Changing a nanobody against succinate dehydrogenase assembly factor 2

The target is succinate dehydrogenase assembly factor 2 from an uncultured Litoreibacter species.

Target sequence: MREEPRHDEPRETRVRRLKLRSMRRGIKEMDLILGGFAAAGLDGLSDADLALYDEMLSENDHDMYAWASGQAAAPDRFAALMAHVVATGGALKR

Starting nanobody, numbered sequentially along the chain: QVQLVETGGGLVQPGGSLRLSCTASGFTVSDYVMTWYRQAPGKQRELVAVIGAYNNYRNYTDSVRGRFTISRDNTKNMVYLQMNSLKPEDTAVYYCNVFFLNSWGQGTQVTVSS

Predicted starting complex, target first:
């Protein structure tokens, strides 16, 4: 079941919700990438980038995996954020 | 002060190659996600390529995948866009951009015409 972004939500509440959403993905690869990023990276986003991340999490998991692996283009508005997520989420292996 | 300067544009025949350079000052390019965008006459600006911070993550819009390569030279603090197999549809002003700092260069014109 997909969660929709919530407007006017306090930042602290949004961060907690997005951490849970990041770990509750429909495919294992997205659990790892998004969950890894969310553990260390959500607190560092501006409010605008946090809202953008919230919007991105509403996308299809298979599509997001294609973006995160570099196999297909992300929508322009998400492309830089996805690259940042991959860099941060992948840092555990590096 | 954060500054980005694009160079390397020009007139080239279809099938030709160009290498665009983005010279950065005021920040270290390896610390940030860097992007190339382009804007053709009468069209909205579109993303062309993205390179990740501290890694080799790279992604491209579908129309350039396999033809364009984004790269970085950390010793010169520069980002490049190698453009091969150029088509008339690639004609545009090309801009580099740095994520989180919301800074843009002036752009460099690429014209692909016989």

Every structure and binding outcome here is computed, and none has been measured.

The first design makes p.Tyr57Leu + p.Phe100Ser in the starting nanobody, which serves as the template, meaning the best design so far. It underperforms badly in silico. In the template, Tyr57 of CDR2 hydrogen-bonds to the backbone of target Trp67 and rests against target Ala68, Ala83 and Val86, while Phe100 of CDR3 meets target Leu45, Asp49 and His84. Both rings go at once and no reliable pose is predicted, so neither change can be blamed alone. Both are dropped.

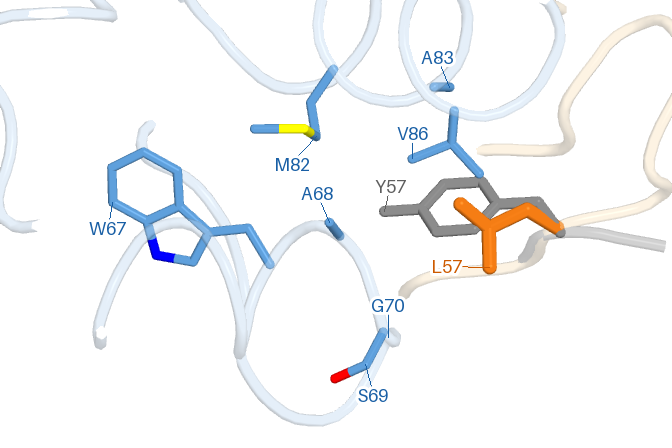
The p.Tyr57Leu change is overlaid on the template's pose, with the old side chain gray, the new one orange and target residues, including Trp67, Ala68 and Val86, blue. Each close-up shows one of several predicted models, with close polar atoms joined by dashes; the discussion ignores those that don't recur across predictions.

With p.Asn55Val + p.Tyr57Val + p.Asn59Thr, all in CDR2, the design is far inferior by the score. The template's Asn55 lies against target Ala87, and its Asn59 hydrogen-bonds to the backbone of target Trp67 and Ala72. The variant cannot be placed with confidence, but valine lacks the hydroxyl of Tyr57 and threonine is shorter than asparagine, so the bonds to the target backbone may suffer.

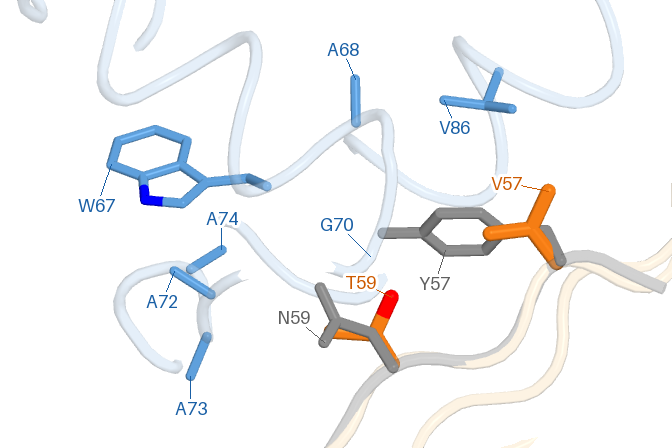
An overlay shows p.Tyr57Val + p.Asn59Thr near target Trp67, Gly70 and Ala72.

Next, p.Ala53Trp + p.Phe99Leu underperforms by a wide margin in silico. Binder Ala53, in CDR2, only grazes target Ala87, whereas Phe99, in CDR3, sits against target Ala80, Leu81 and His84. Tryptophan adds much bulk, and leucine gives up a flat aromatic face. With no dependable pose, either could be responsible, and the template stays.

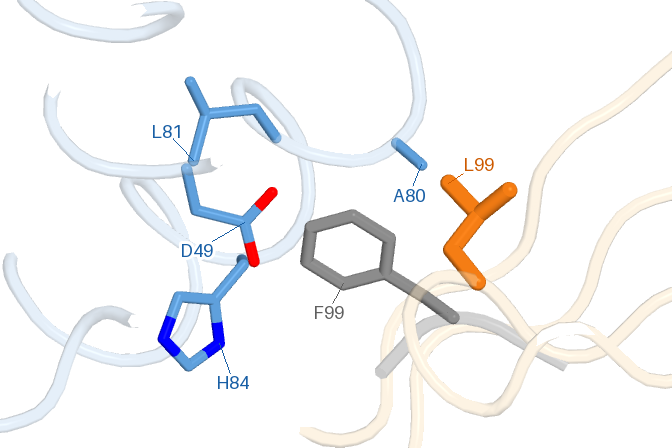
An overlay places p.Phe99Leu among target Asp49, Ala80, Leu81 and His84.

The combination p.Val50Tyr + p.Ala53Leu + p.Phe100His is also much inferior by the score. Binder Val50, in CDR2, lightly touches target Ala79, Ala80 and Ala83, and a tyrosine may not fit so close to that helix. The other changes enlarge position 53 and make the ring at 100 more polar. No convincing complex emerges to separate these effects.

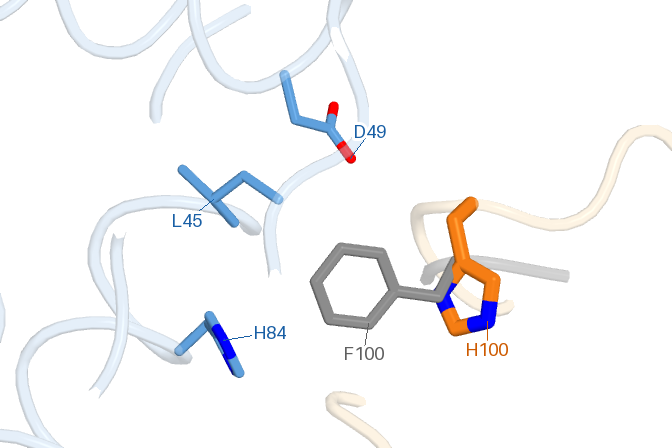
Here p.Phe100His is overlaid beside target Leu45, Asp49 and His84.

A design carrying p.Gly52Leu + p.Tyr57Ile + p.Arg58Lys + p.Phe100Leu heavily underperforms the template in silico. In the binder's CDR2, Gly52 just reaches target Ala83 and Arg58 brushes target Gly70. Leucine could crowd the helix where glycine has no side chain, and isoleucine cannot make the hydrogen bond of Tyr57. Both ideas are inferences, since the variant's placement is uncertain.

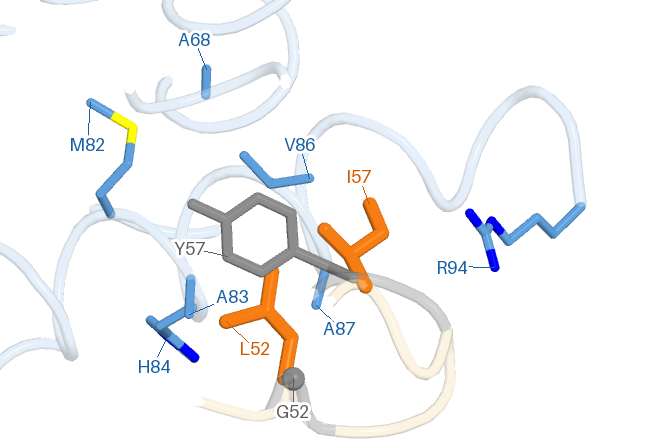
An overlay shows p.Tyr57Ile + p.Gly52Leu by target Ala68, Ala83 and Val86.

For p.Val50Thr + p.Gly52Gln + p.Tyr54Leu + p.Phe99Tyr, the result is greatly inferior by the score. Binder Tyr54 has no lasting target contact to lose, and position 99 keeps its ring while adding a hydroxyl. The changes at 50 and 52 put polar groups opposite the target's helix alanines, which could be costly, though there is no trustworthy pose to confirm it.

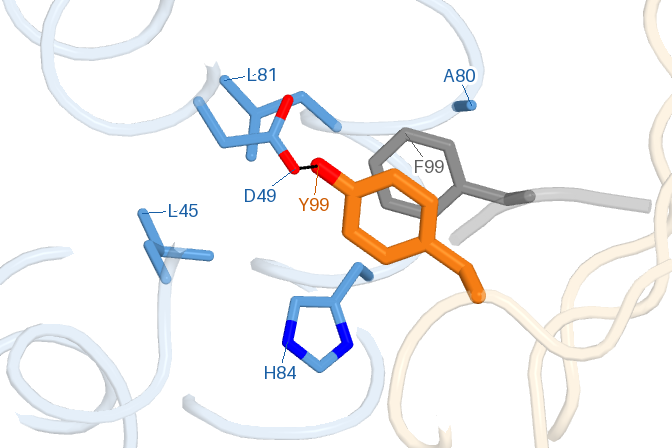
The p.Phe99Tyr change appears with target Asp49, Ala80, Leu81 and His84.

The set p.Val33Leu + p.Gly52Ser + p.Tyr57Asp + p.Asn59Phe underperforms sharply in silico. The template's Val33, in CDR1, nestles against target Ala80, Ala83 and His84, where leucine would need more room. Aspartate at 57 brings a charge to a largely nonpolar patch, and phenylalanine at 59 has no side-chain group to bond with the target backbone. The prediction settles on no clear arrangement.

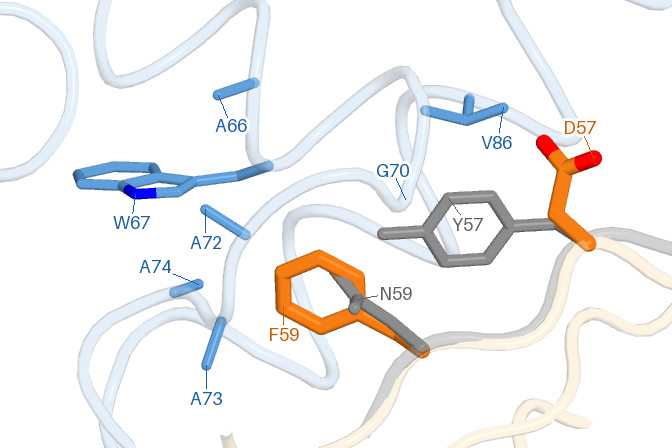
An overlay sets p.Tyr57Asp + p.Asn59Phe beside target Trp67, Gly70 and Ala72.

Making p.Ser30Lys + p.Val33Ala + p.Phe100Tyr leaves the design far inferior by the score. Binder Ser30, in CDR1, makes no consistent contact. Alanine at 33 would fill less space against the target helix, and tyrosine at 100 adds a hydroxyl near target Leu45 and Asp49. Lost packing is a plausible cause, but the modelled pose is too doubtful to show it.

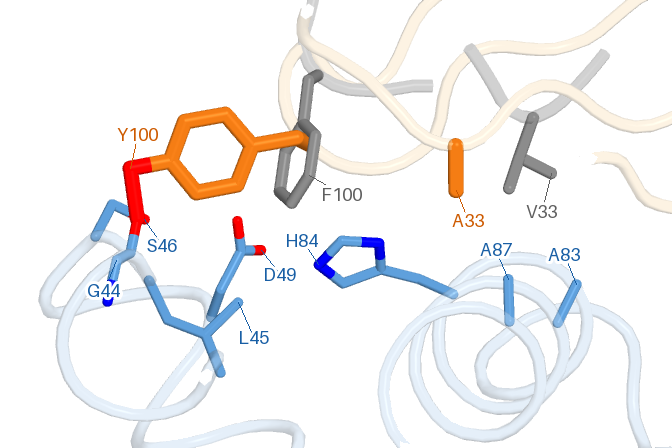
Target Leu45, Asp49, Ala83 and His84 are drawn around p.Phe100Tyr + p.Val33Ala.

Next comes p.Val33Thr + p.Ala53Ser + p.Tyr57Leu + p.Phe99Ala, which underperforms severely in silico. Two small binder side chains facing the target helix become polar, while the rings at 57 and 99 disappear. Together this probably strips away much of the nonpolar surface covering target Ala80 through Ala87. No reliable complex is predicted.

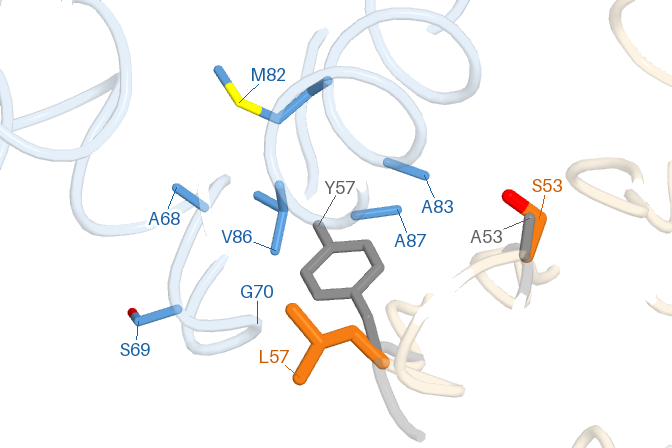
An overlay shows p.Tyr57Leu + p.Ala53Ser near target Ala68, Ala83 and Ala87.

The pair p.Thr35Ile + p.Phe99Leu is far inferior by the score, so the starting nanobody remains the template. Its Thr35, in CDR1, only skims target Ala80, and the variant has no secure placement. Leucine at 99 has now featured in two poor designs, suggesting that the ring matters, although the larger isoleucine at 35 could also interfere.

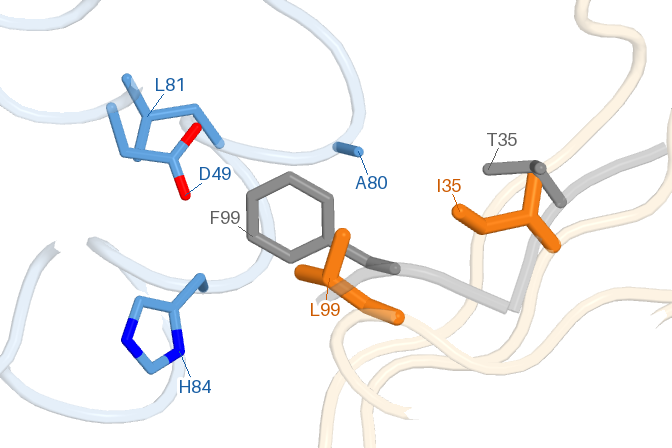
The changes p.Phe99Leu + p.Thr35Ile appear beside target Ala80, Leu81 and His84.

With p.Tyr54Trp + p.Phe99Tyr + p.Phe100Leu, the design outperforms the template in silico. Binder Tyr99 keeps the ring's contacts with target Ala80, Leu81 and His84 and adds a hydrogen bond to target Asp49, whose carboxylate is a natural partner for a hydroxyl. Binder Leu100 retains only a light touch on target His84, Trp54 grazes target Ala87, and Asn55 loosens from that same alanine. The new bond is a likely contributor, though it is not isolated. The changes at 99 and 100 each appeared earlier in a poor design, showing how much companions matter. All three enter the template.

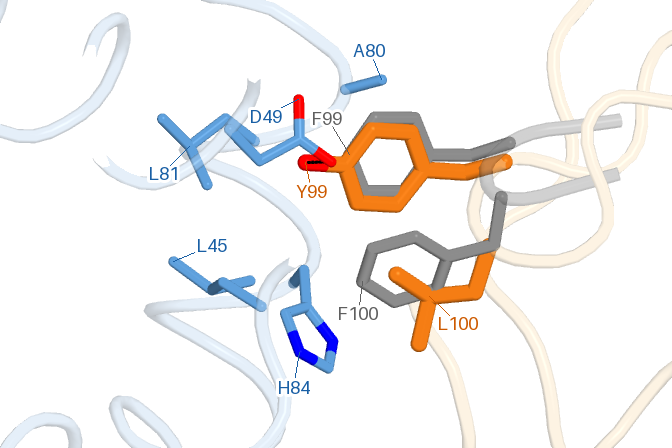
Target Leu45, Asp49, Leu81 and His84 are shown with p.Phe99Tyr + p.Phe100Leu.

On this template, p.Val33Ile + p.Leu100Thr is much inferior by the score and is discarded. Isoleucine adds a carbon where binder Val33 meets target Ala80, Ala83 and His84, while threonine replaces a leucine that hardly reaches the target. The variant's pose is unresolved, but the contrast hints at a tight fit around position 33.

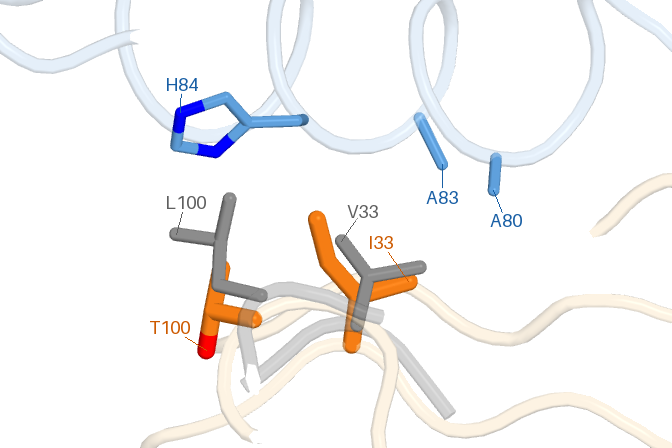
The changes p.Val33Ile + p.Leu100Thr are drawn with target Ala80, Ala83 and His84.

The pair p.Asn55Tyr + p.Asn59His proves superior by the score. Binder Tyr55 leans on target Val86, which asparagine only brushed. His59 trades the bonds to the backbone of target Trp67 and Ala72 for a hydrogen bond to target Asp76 and contact with target Ala79. Other binder residues adjust: Thr61 bonds to target Asp76 and Trp54 to the backbone of target Ala87, while Leu47 leaves target Ala79 and Tyr57 loses its bond to target Trp67 and its packing against target Ala68. The gain seems to reflect this broader rearrangement, and both changes are kept.

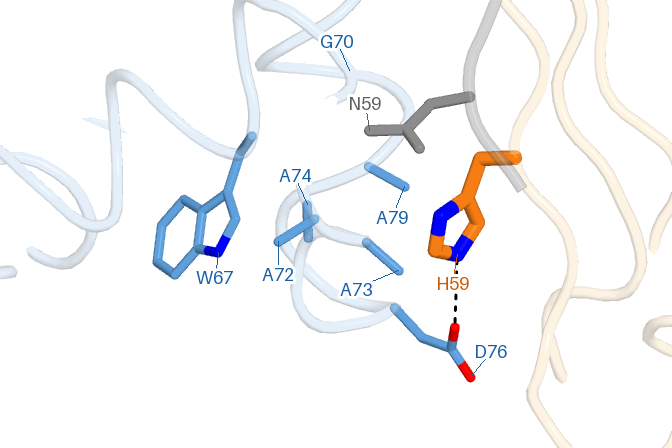
The p.Asn59His change appears among target Trp67, Ala72, Asp76 and Ala79.

A design with p.Ser30Asn + p.Tyr32Asn + p.Tyr55Asn + p.Arg58Thr outperforms in silico and becomes the template. Binder positions 30, 32 and 58 have no stable target contact before or after, and the restored Asn55 only skims target Val86 and Ala87. Binder Tyr57 regains target Ala68 and His59 picks up target Ala74, but Trp54 loses its hold on target Ala87. These mixed shifts do not clearly explain the gain.

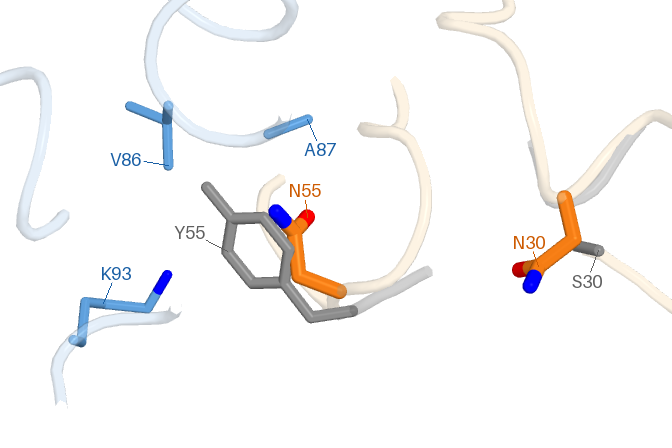
Target Val86, Ala87 and Lys93 are drawn with p.Tyr55Asn + p.Ser30Asn.

Making p.Ala53His + p.His59Asn gives a design far inferior by the score. Binder His53 hydrogen-bonds to target His84 and rests on target Ala87, while Asn59 returns from target Asp76 to the backbone of target Trp67 and Ala72. In the binder framework, the Leu47 backbone bonds to target Asp76 and Arg65 to the backbone of target Gly70. Meanwhile binder Thr61 loses its bond to target Asp76, and Val50 its packing against target Ala79. This exchange does not obviously account for so large a drop. The template stands.

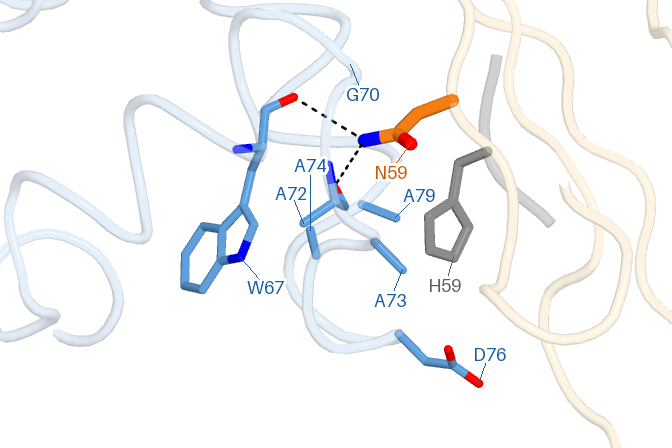
The p.His59Asn change is shown near target Trp67, Ala72 and Asp76.

The set p.Ala53His + p.Trp54Arg + p.His59Asn underperforms in silico, though less severely, and is not kept. Binder His53 now hydrogen-bonds to both His84 and Thr88 of the target. Asn59 again binds the target backbone, with the same losses at binder Val50 and Thr61. Arg54 is the only difference from the previous design, yet like tryptophan it makes no persistent contact, so its effect is presumably indirect.

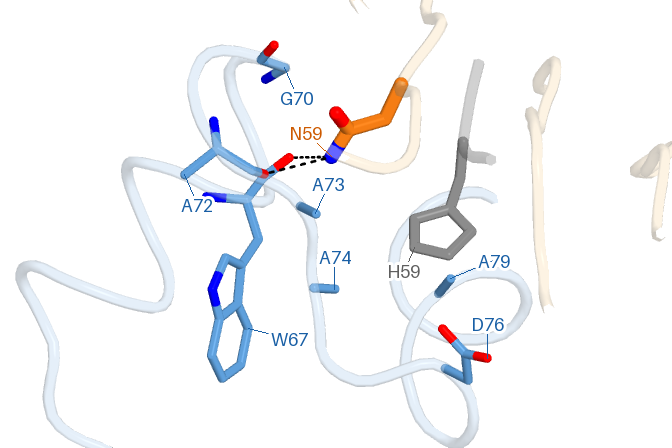
Target Gly70, Ala74, Asp76 and Ala79 are drawn around p.His59Asn.

With p.Ala53His + p.Trp54Arg + p.His59Asn + p.Leu100Pro, the design outperforms the template in silico, and all four changes are kept. Binder His53 bonds to target His84 and Thr88, Asn59 bonds to the backbone of target Trp67 and Ala72, and the framework bonds from Leu47 and Arg65 return. Only Pro100 distinguishes this design from the previous one, so it tips the outcome in this setting. Yet it gives up leucine's contact with target His84 and makes no steady one of its own. Proline might restrain CDR3 in a shape that suits neighboring Tyr99, but the contacts do not establish this.

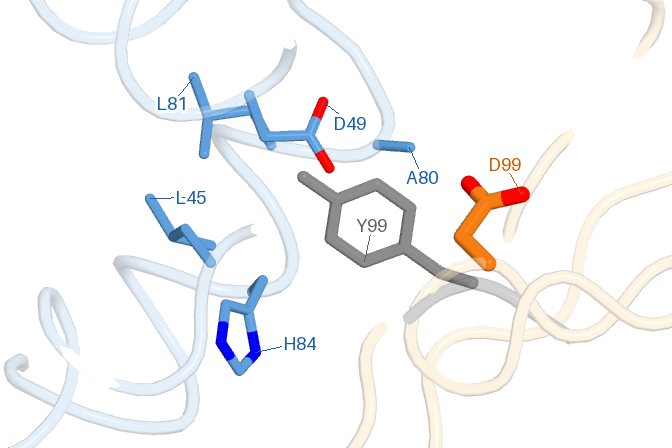
An overlay shows p.Tyr99Asp near target Asp49, Ala80, Leu81 and His84.



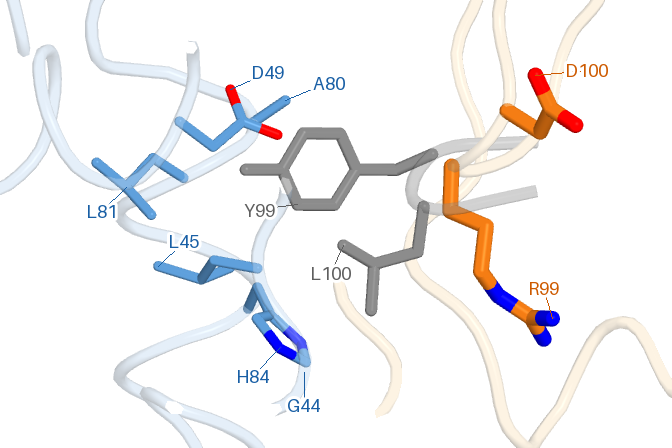
An overlay shows p.Tyr99Arg + p.Leu100Asp near target Leu45, Asp49 and His84.



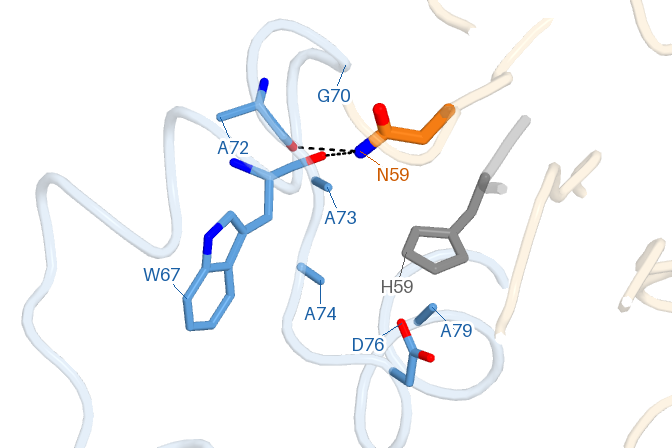
The p.His59Asn change appears beside target Trp67, Gly70, Ala72 and Asp76.

In order of testing, two other designs come just before that proline design, each compared with the template that still carries His59. The first, p.Val50Trp + p.Ala53Asp + p.Tyr57Ser + p.Tyr99Asp, is far inferior by the score. It removes both interface tyrosines and puts a negative charge near target Asp49, which probably repels it. The second, p.Ala53Trp + p.His59Tyr + p.Tyr99Arg + p.Leu100Asp, underperforms greatly in silico. Arginine could in principle pair with target Asp49, but it lacks the ring that covers target Ala80, Leu81 and His84. Neither design yields a dependable pose, and neither is carried forward.

The best design overall is the one with Pro100, which differs from the start by p.Ser30Asn + p.Tyr32Asn + p.Ala53His + p.Tyr54Arg + p.Arg58Thr + p.Phe99Tyr + p.Phe100Pro. It is far superior to the start by the score, and its interface is predicted with moderate confidence.

Final nanobody: QVQLVETGGGLVQPGGSLRLSCTASGFTVNDNVMTWYRQAPGKQRELVAVIGHRNNYTNYTDSVRGRFTISRDNTKNMVYLQMNSLKPEDTAVYYCNVYPLNSWGQGTQVTVSS

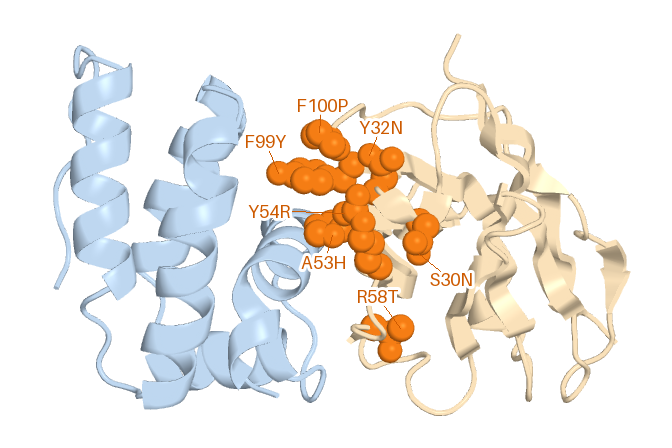
The whole final complex shows the target in pale blue and the binder in pale orange, with side chains that differ from the start as orange spheres.

The predictions favor a binder that covers the target's alanine-rich helix from Ala79 to Thr88 with close nonpolar packing, and adds hydrogen bonds around the edges. Binder Val33, Tyr57 and Tyr99 carry that packing, with the tyrosines also bonding to the backbone of target Trp67 and to target Asp49, respectively. Framework Leu47 and Arg65 add bonds to target Asp76 and Gly70. Binder position 59 suits a polar side chain, either asparagine for the target backbone or histidine for target Asp76. Histidine at 53 can reach target His84 and Thr88, but together with Asn59 it comes out ahead only when Arg54 and Pro100 are also present. Position 100 need not touch the target at all.

The predictions disfavor designs that remove the ring at binder position 57 or 99, replace Val33 or Val50, give Gly52 a side chain, or put a charge at 57 or 99. Those changes always come with others, so they are patterns to treat with caution, and none is a verdict on a single residue.